# Minibinder design against bacterial TsaE

The target is the bacterial tRNA threonylcarbamoyladenosine biosynthesis protein TsaE.

Target sequence: MSEEIITHSAEETIQWGREFAKRLKAPFLVLLTGDLGTGKTTLTKGLVSGLGAANENDVTSPTFTLVHVYGQQARVYHADLYRIESFHDFETLGLEDMFAGPAVAIVEWSEKFPLPSPWPMVRVRLEHLGGDSRRISVSDSV

Starting binder sequence: QLPNEFVFDASDPDWLSEAIERYFFILNYLASLGGSYAEARKKKKIEAFEKDNKLHLRIVERKQ

Computed backbone of the complex, before any changes:
């Protein structure tokens, strides 16, 4: 499916993410793209809280840690590929464990590497429109 | 008849992207053998190591 919306604040982006999360049933891969500052982590606060895996205020960017894992019963992985420079860095994401059980993975900077995952996936692109406005574009398996 | 080992030269400009793509290919292959990766990993795992400026990816048997 393909859809597009415009949000006018971080709160609207979080609210959209929380509602969109209702469509994500593990196992699922969400591939986030967009330039620095477009709201990928803001959207992820909505996704993670909408999945019931953590409070939105507990969600932080994993740019330096590479991955944060939320939830107890249903796991949610929040990964950022921007700083991966070695295969060792990539291994720290814990993909063997992730693929061994049902989980939702939300991957920032997913365009950095090919990710031919066997899980259902969706691509979500964020763009600046000026001010606090963002365009969120959703496409299946492009 | 998939090879048990794949080697990537770290001097190649796309070596990391190729290694990551191959890692996913191996995951998909293992999942197809056992019906799921969860079942396949009970018997096999993917090992990665570096030697002589090359990354080696191997499919190895898991000890019981």
């Amino acid at each position: 499916m393909s859809e597009e919306i415009i949000t006018h604040s971080a709160e609207e982006t979080i609210q959209w993410g929380r509602e969109f999360a209702k469509r994500l049933k593990a196992p699922f891969l969400v591939l986030l793209t967009g330039d620095l500052g477009t709201g990928k982590t803001t959207l992820t606060k909505g996704l993670v809280s909408g999945l019931g895996a953590a409070n939105e205020n507990d969600v932080t960017s994993p740019t330096f840690t590479l991955v944060h894992v939320y939830g107890q019963q249903a796991r949610v992985y929040h990964a950022d590929l921007y700083r991966i420079e070695s295969f060792h860095d990539f291994e720290t994401l814990g993909l063997e464990d992730m693929f061994a059980g049902p989980a939702v993975a939300i991957v920032e900077w997913s365009e950095k590497f090919p990710l031919p995952s066997p899980w259902p996936m969706v691509r979500v692109r964020l763009e600046h429109l000026g001010g606090d406005s963002r365009r969120i574009s959703v496409s299946d398996s492009v | 008849q998939l090879p048990n080992e794949f080697v990537f030269d770290a001097s190649d400009p796309d070596w990391l992207s190729e290694a990551i793509e191959r890692y996913f290919f191996i995951l998909n292959y293992l999942a197809s053998l056992g019906g799921s990766y969860a079942e396949a990993r009970k018997k096999k795992k993917i090992e990665a190591f570096e030697k002589d400026n090359k990354l080696h990816l191997r499919i190895v048997e898991r000890k019981q």

All structures and binding effects described here are computed; none has been measured.

## 1. E21M, L27F, I46A, L57A

Together, these replacements are predicted to weaken binding greatly. In the starting binder, E21 and L27 on the first helix touch target P114 and F99, the I46 backbone hydrogen-bonds to target E96, and strand residue L57 rests against target F87. Alanine may leave gaps, but the variant has no reliable pose from which to judge. The starting design remains the parent sequence.

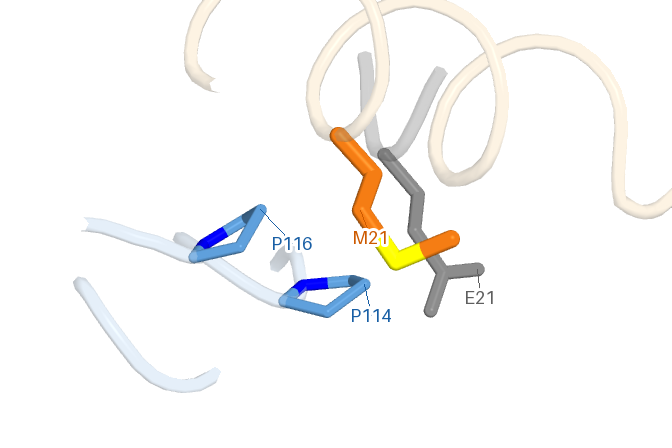
E21M near target P114 and P116, with the old side chain gray, the new one orange and target residues blue. Throughout, dashed lines are the polar contacts of just the one model drawn; the text goes by what most predictions agree on, which may be fewer bonds.

## 2. E21K, N28L, A38T, L55A

The calculation strongly disfavors this variant and cannot place it with confidence. Leucine cannot supply the side-chain hydrogen bond from binder N28 to the target P116 backbone, and L55A shortens another strand residue touching target F87. Either could matter, as could the charge reversal at 21 or the added bulk beside target A100. The variant is discarded.

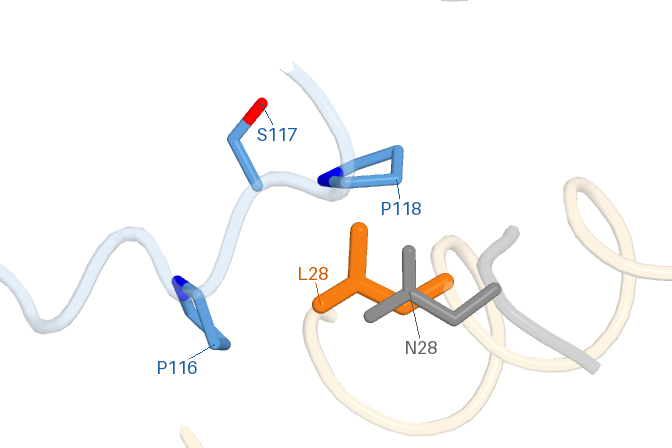
N28L beside target P116, S117 and P118, with the variant superimposed on the earlier pose.

## 3. S17H, F24G, A38N

Predicted affinity falls. Binder H17 and N38 gain hydrogen bonds to the backbones of target K112 and A100, but G24 gives up the ring that covered target F90, L95, F99 and L115 through S117. The binder's N28 hydrogen bond also disappears. The new polar contacts probably cannot repay the lost nonpolar burial, and glycine may loosen the helix. The parent sequence stands.

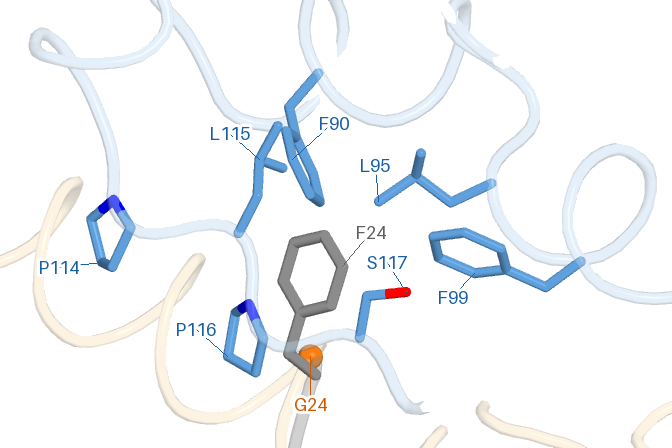
F24G with target F90, L95, F99 and P114 through S117.

## 4. S17L, N28L

This pair is predicted to bind more weakly. Binder L17 settles against target F113 and P114, while L28 trades a hydrogen bond for packing along target P116 through P118. Elsewhere, binder Y23 gains a hydrogen bond to target E96 and I46 loses one, while L16 and Y23 leave target F113 and L95. Disturbed neighboring contacts may offset the new packing. Neither replacement is kept.

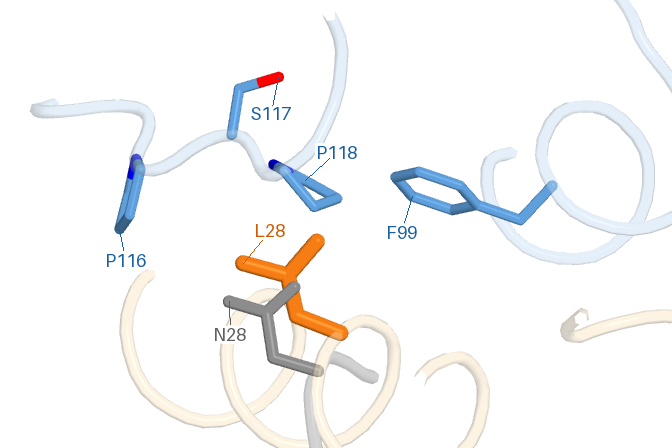
N28L with target F99 and P116 through P118.

## 5. F24M, A48S

The modelled interface improves. Flexible M24 retains most of the phenylalanine's hydrophobic partners, although it loses target S117 and binder Y23 loses target L95. On the binder's second strand, S48 still touches target F87 and adds a hydrogen bond to target E91. That bond is a plausible source of the gain, though the two effects cannot be separated. Both replacements enter the parent sequence.

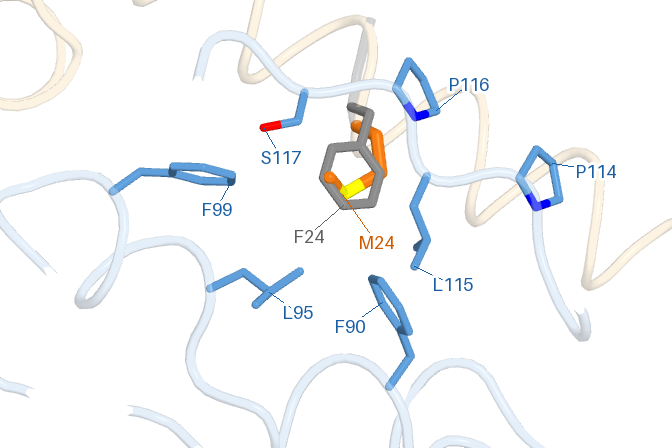
F24M among target F90, L95, F99, L115 and P116.

## 6. L27I, S32A

These replacements are predicted to strengthen binding. Binder I27 meets target F99 as leucine did, position 32 has no lasting target contact, and binder Y37 recovers a hydrogen bond to target E96. The branched isoleucine may fit better, or alanine may steady the first helix. Both are carried forward.

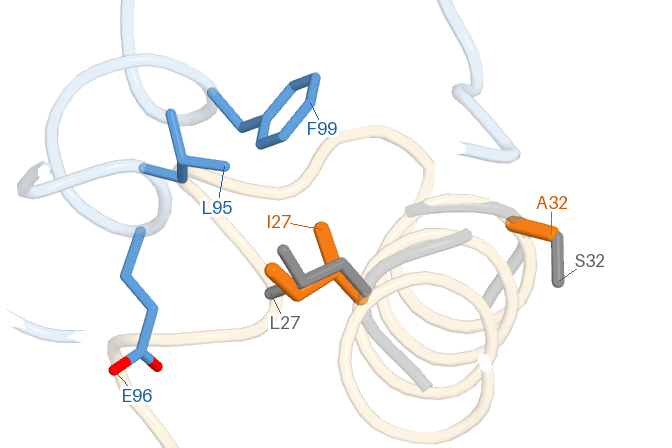
L27I and S32A with target L95, E96 and F99.

## 7. F25E, R41F

The variant is disfavored by the calculation. Binder position 25 only grazes target P116 with either side chain. On the second helix, R41 loses its salt bridge to target D97 and its hydrogen bond to the target E96 backbone, leaving F41 simply lying against E96. Binder M24 also leaves target F90 and L95. In this setting, the losses seem to outweigh the gains, which include a salt bridge from binder R62 to target E96. The parent sequence is unchanged.

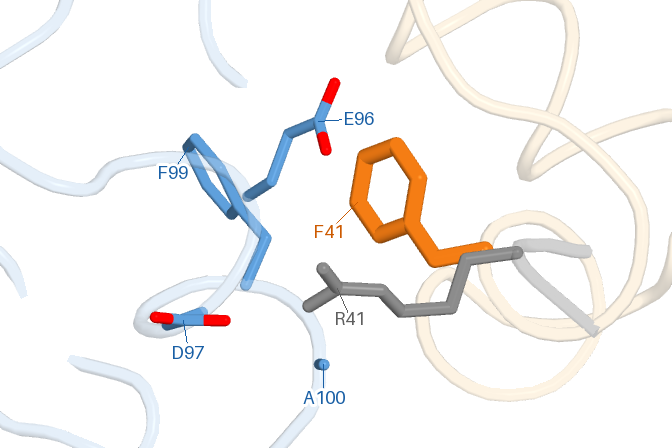
R41F beside target E96, D97, F99 and A100.

## 8. L16A, E21D, L55N

Predicted affinity falls sharply, and no dependable pose emerges. Binder L16 spans target E85, S86, F87 and F113, a reach alanine lacks. E21D shortens the side chain facing target P114 and P116, and L55N puts a polar amide beside target F87. Thinner hydrophobic cover around F87 is a likely cause. None is retained.

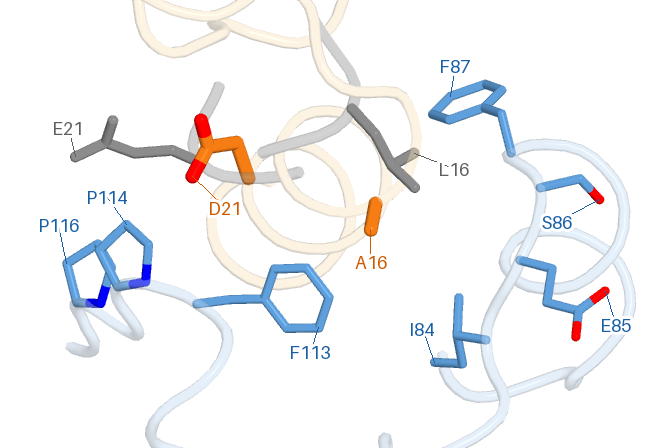
L16A and E21D with target I84 through F87, F113, P114 and P116.

## 9. N28I, Y37P, R41F, K44Y

This combination is predicted to bind more tightly. Binder I28 lies along target P116 through P118. P37 gives up tyrosine's hydrogen bond to target E96 and contacts target F99 and P118, while F41 again sacrifices the arginine's polar bonds but now reaches F99. Binder Y44 makes no stable target contact.

The result suggests a continuous nonpolar patch over target F99 and P118. R41F also appears in the disfavored variant 7, so its value may depend on its neighbors, with the smaller residue at 37 perhaps making room for the ring. All four join the parent sequence.

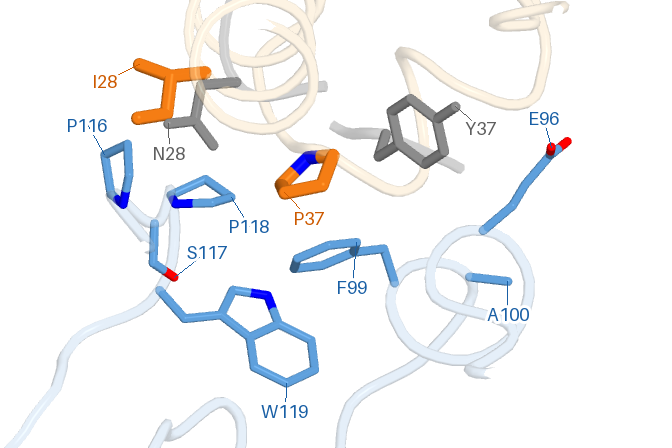
Y37P and N28I with target E96, F99, A100 and P116 through W119.

## 10. I20V, Y23L, F41N, K45Q

The modelled interface deteriorates severely, leaving the pose uncertain. Binder I20 and Y23 both contact target F87 and F90, and F41 covers target F99. All three become smaller, which probably strips away packing. Binder K45 only brushes target E96 and seems less likely to matter. The variant is set aside.

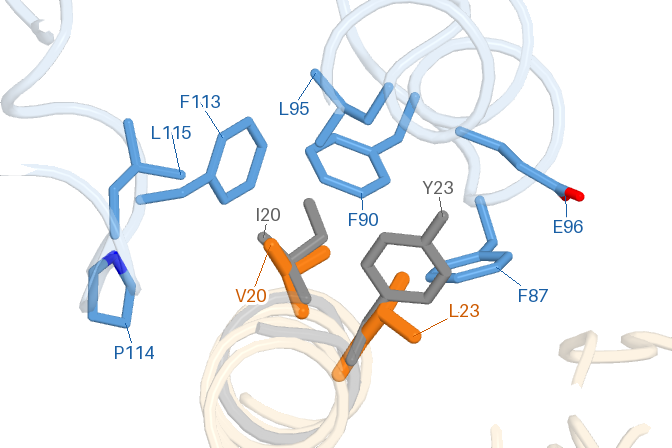
I20V and Y23L, overlaid on the earlier pose, near target F87, F90, L95 and F113.

## 11. E18N, E47V

Predicted affinity is essentially unchanged. Neither binder position, on the first helix and second strand respectively, holds a target contact before or after replacement, which is consistent with this tolerance. The parent sequence keeps both glutamates.

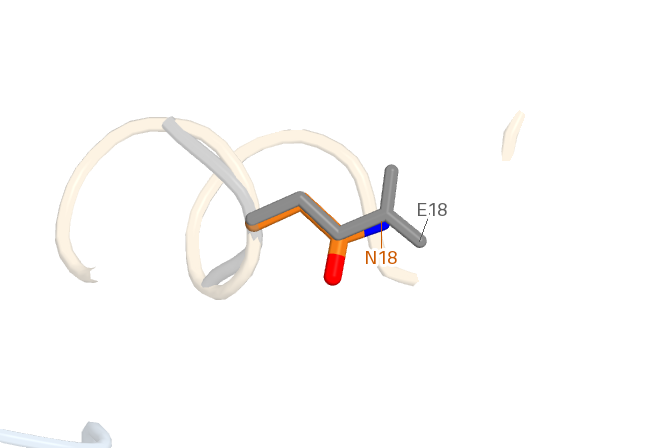
E18N, with no target residue close enough to draw.

## 12. L16K, A19M, F41L, L55I

A large drop in affinity is predicted. Binder K16 leaves the leucine's site and hydrogen-bonds to the backbones of target Y82 and I84, while M19 contacts target F90 instead of F87. Binder I20 exchanges target F87 and F113 for L81 and W109. Although L41 and I55 keep their earlier partners, the first helix appears displaced, perhaps by the charge at 16 or the bulk at 19. The replacements are dropped.

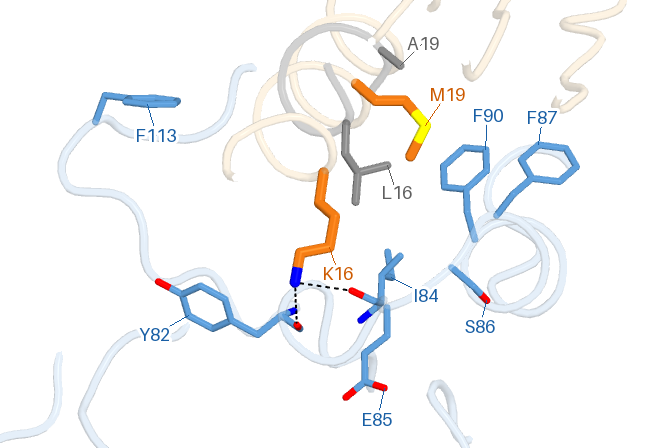
L16K and A19M with target Y82, I84 through F87, F90 and F113.

## 13. I27L, I28W

This pair is predicted to weaken binding. Binder W28 reaches target F99 and W119 and hydrogen-bonds to the target P116 backbone. However, binder positions 27 and 37 both lose target P118, and P37 moves from target F99 to A100. The large indole may crowd its neighbors out of the patch. Both isoleucines stay.

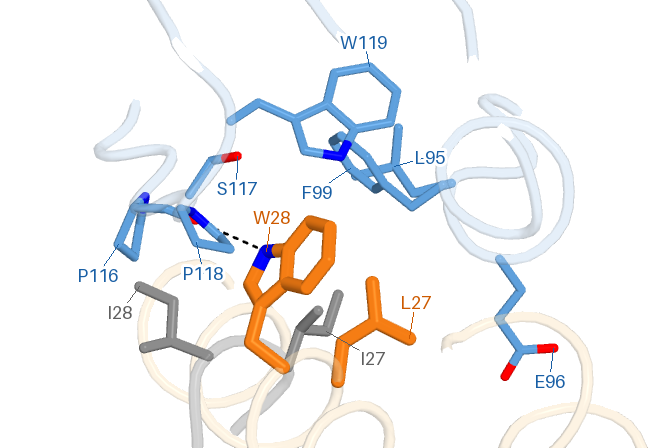
I28W and I27L with target L95, E96, F99 and P116 through W119.

## 14. I20M, E21K, A38V, K45R

The calculation disfavors these replacements. Binder M20 extends to target I84 and L115, but binder L16 loses target F113 and K21 only skims the prolines that E21 rested on. V38 lacks the backbone hydrogen bond that A38 made with target F99, and R45 remains peripheral. The longer reach at 20 apparently fails to compensate, so the parent sequence is retained.

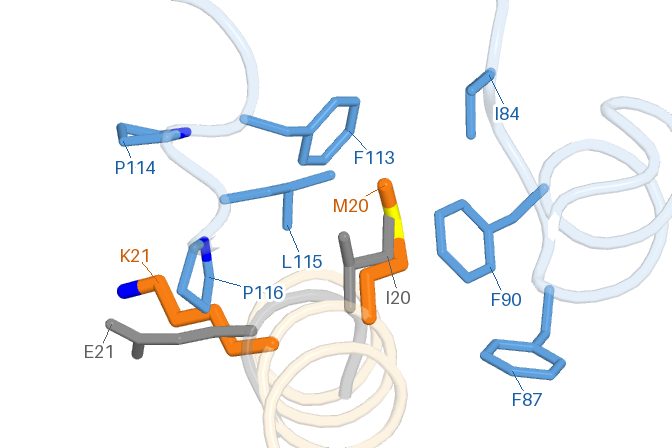
I20M and E21K with target I84, F87, F90 and F113 through P116.

## 15. I28N, F41R

With these two starting residues restored, the modelled interface deteriorates. Binder R41 forms salt bridges with target E96 and D97 but does not contact F99. N28 loses target P116, and binder I27 and P37 lose target P118. With proline at 37, nonpolar cover appears more valuable than these exposed charge pairs. The parent sequence keeps I28 and F41.

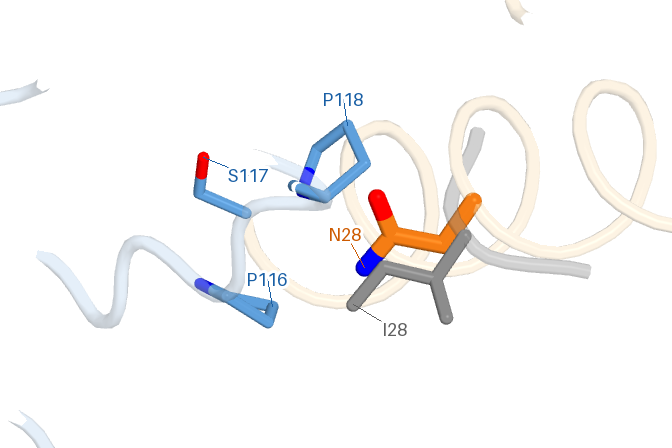
I28N beside target P116, S117 and P118.

## 16. L2M, R22M, G34L

This variant is favored by the calculation. None of these binder positions steadily touches the target, and binder M24 loses target L115, so the contacts do not explain the gain. Replacing glycine at 34 might stabilize the first helix. All three are kept.

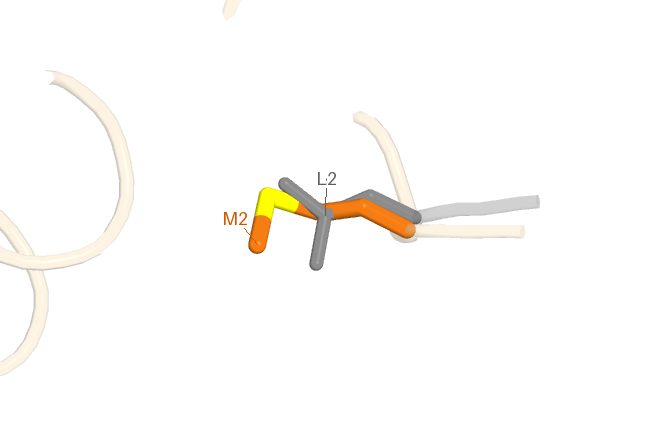
L2M, with no target residue near enough to show.

## What the predictions favor

Variant 16 is the best design overall. It combines the replacements from variants 5, 6, 9 and 16, has a confidently modelled interface and is predicted to bind far more tightly than the starting design.

Final binder sequence: QMPNEFVFDASDPDWLSEAIEMYMFIIIYLAALLGSPAEAFKKYKIESFEKDNKLHLRIVERKQ

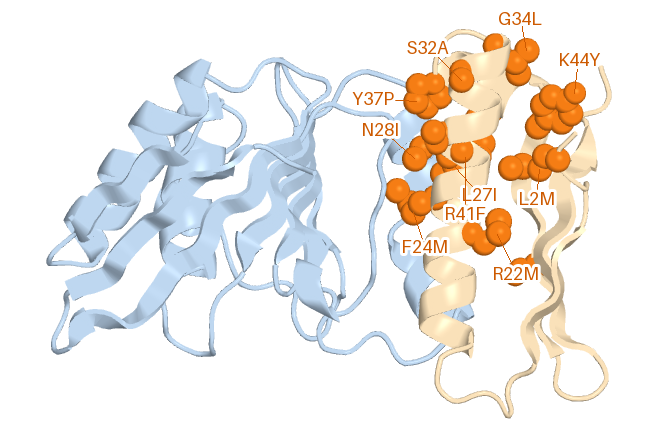
The final complex, with the target pale blue, the binder pale orange and side chains that differ from the start as orange spheres.

The predictions favor hydrophobic cover over two target patches. Around target F87, F90 and F113, the binder uses aliphatic L16, I20, L55 and L57, small A19 and aromatic Y23. Around target F99 and P116 through P118, it uses flexible M24, branched I27 and I28, compact P37 and aromatic F41. At the margins, binder E21 rests on target P114 and P116, S48 hydrogen-bonds to target E91, R62 pairs with target E96, and small A38 makes a backbone hydrogen bond to target F99.

Because every variant changes several residues, single-position preferences remain inferences. The calculations argue against shrinking the side chains around target F87, placing charge at binder position 16, and using glycine at 24 or tryptophan at 28. They also disfavor gaining hydrogen bonds or salt bridges at the expense of packing on either patch.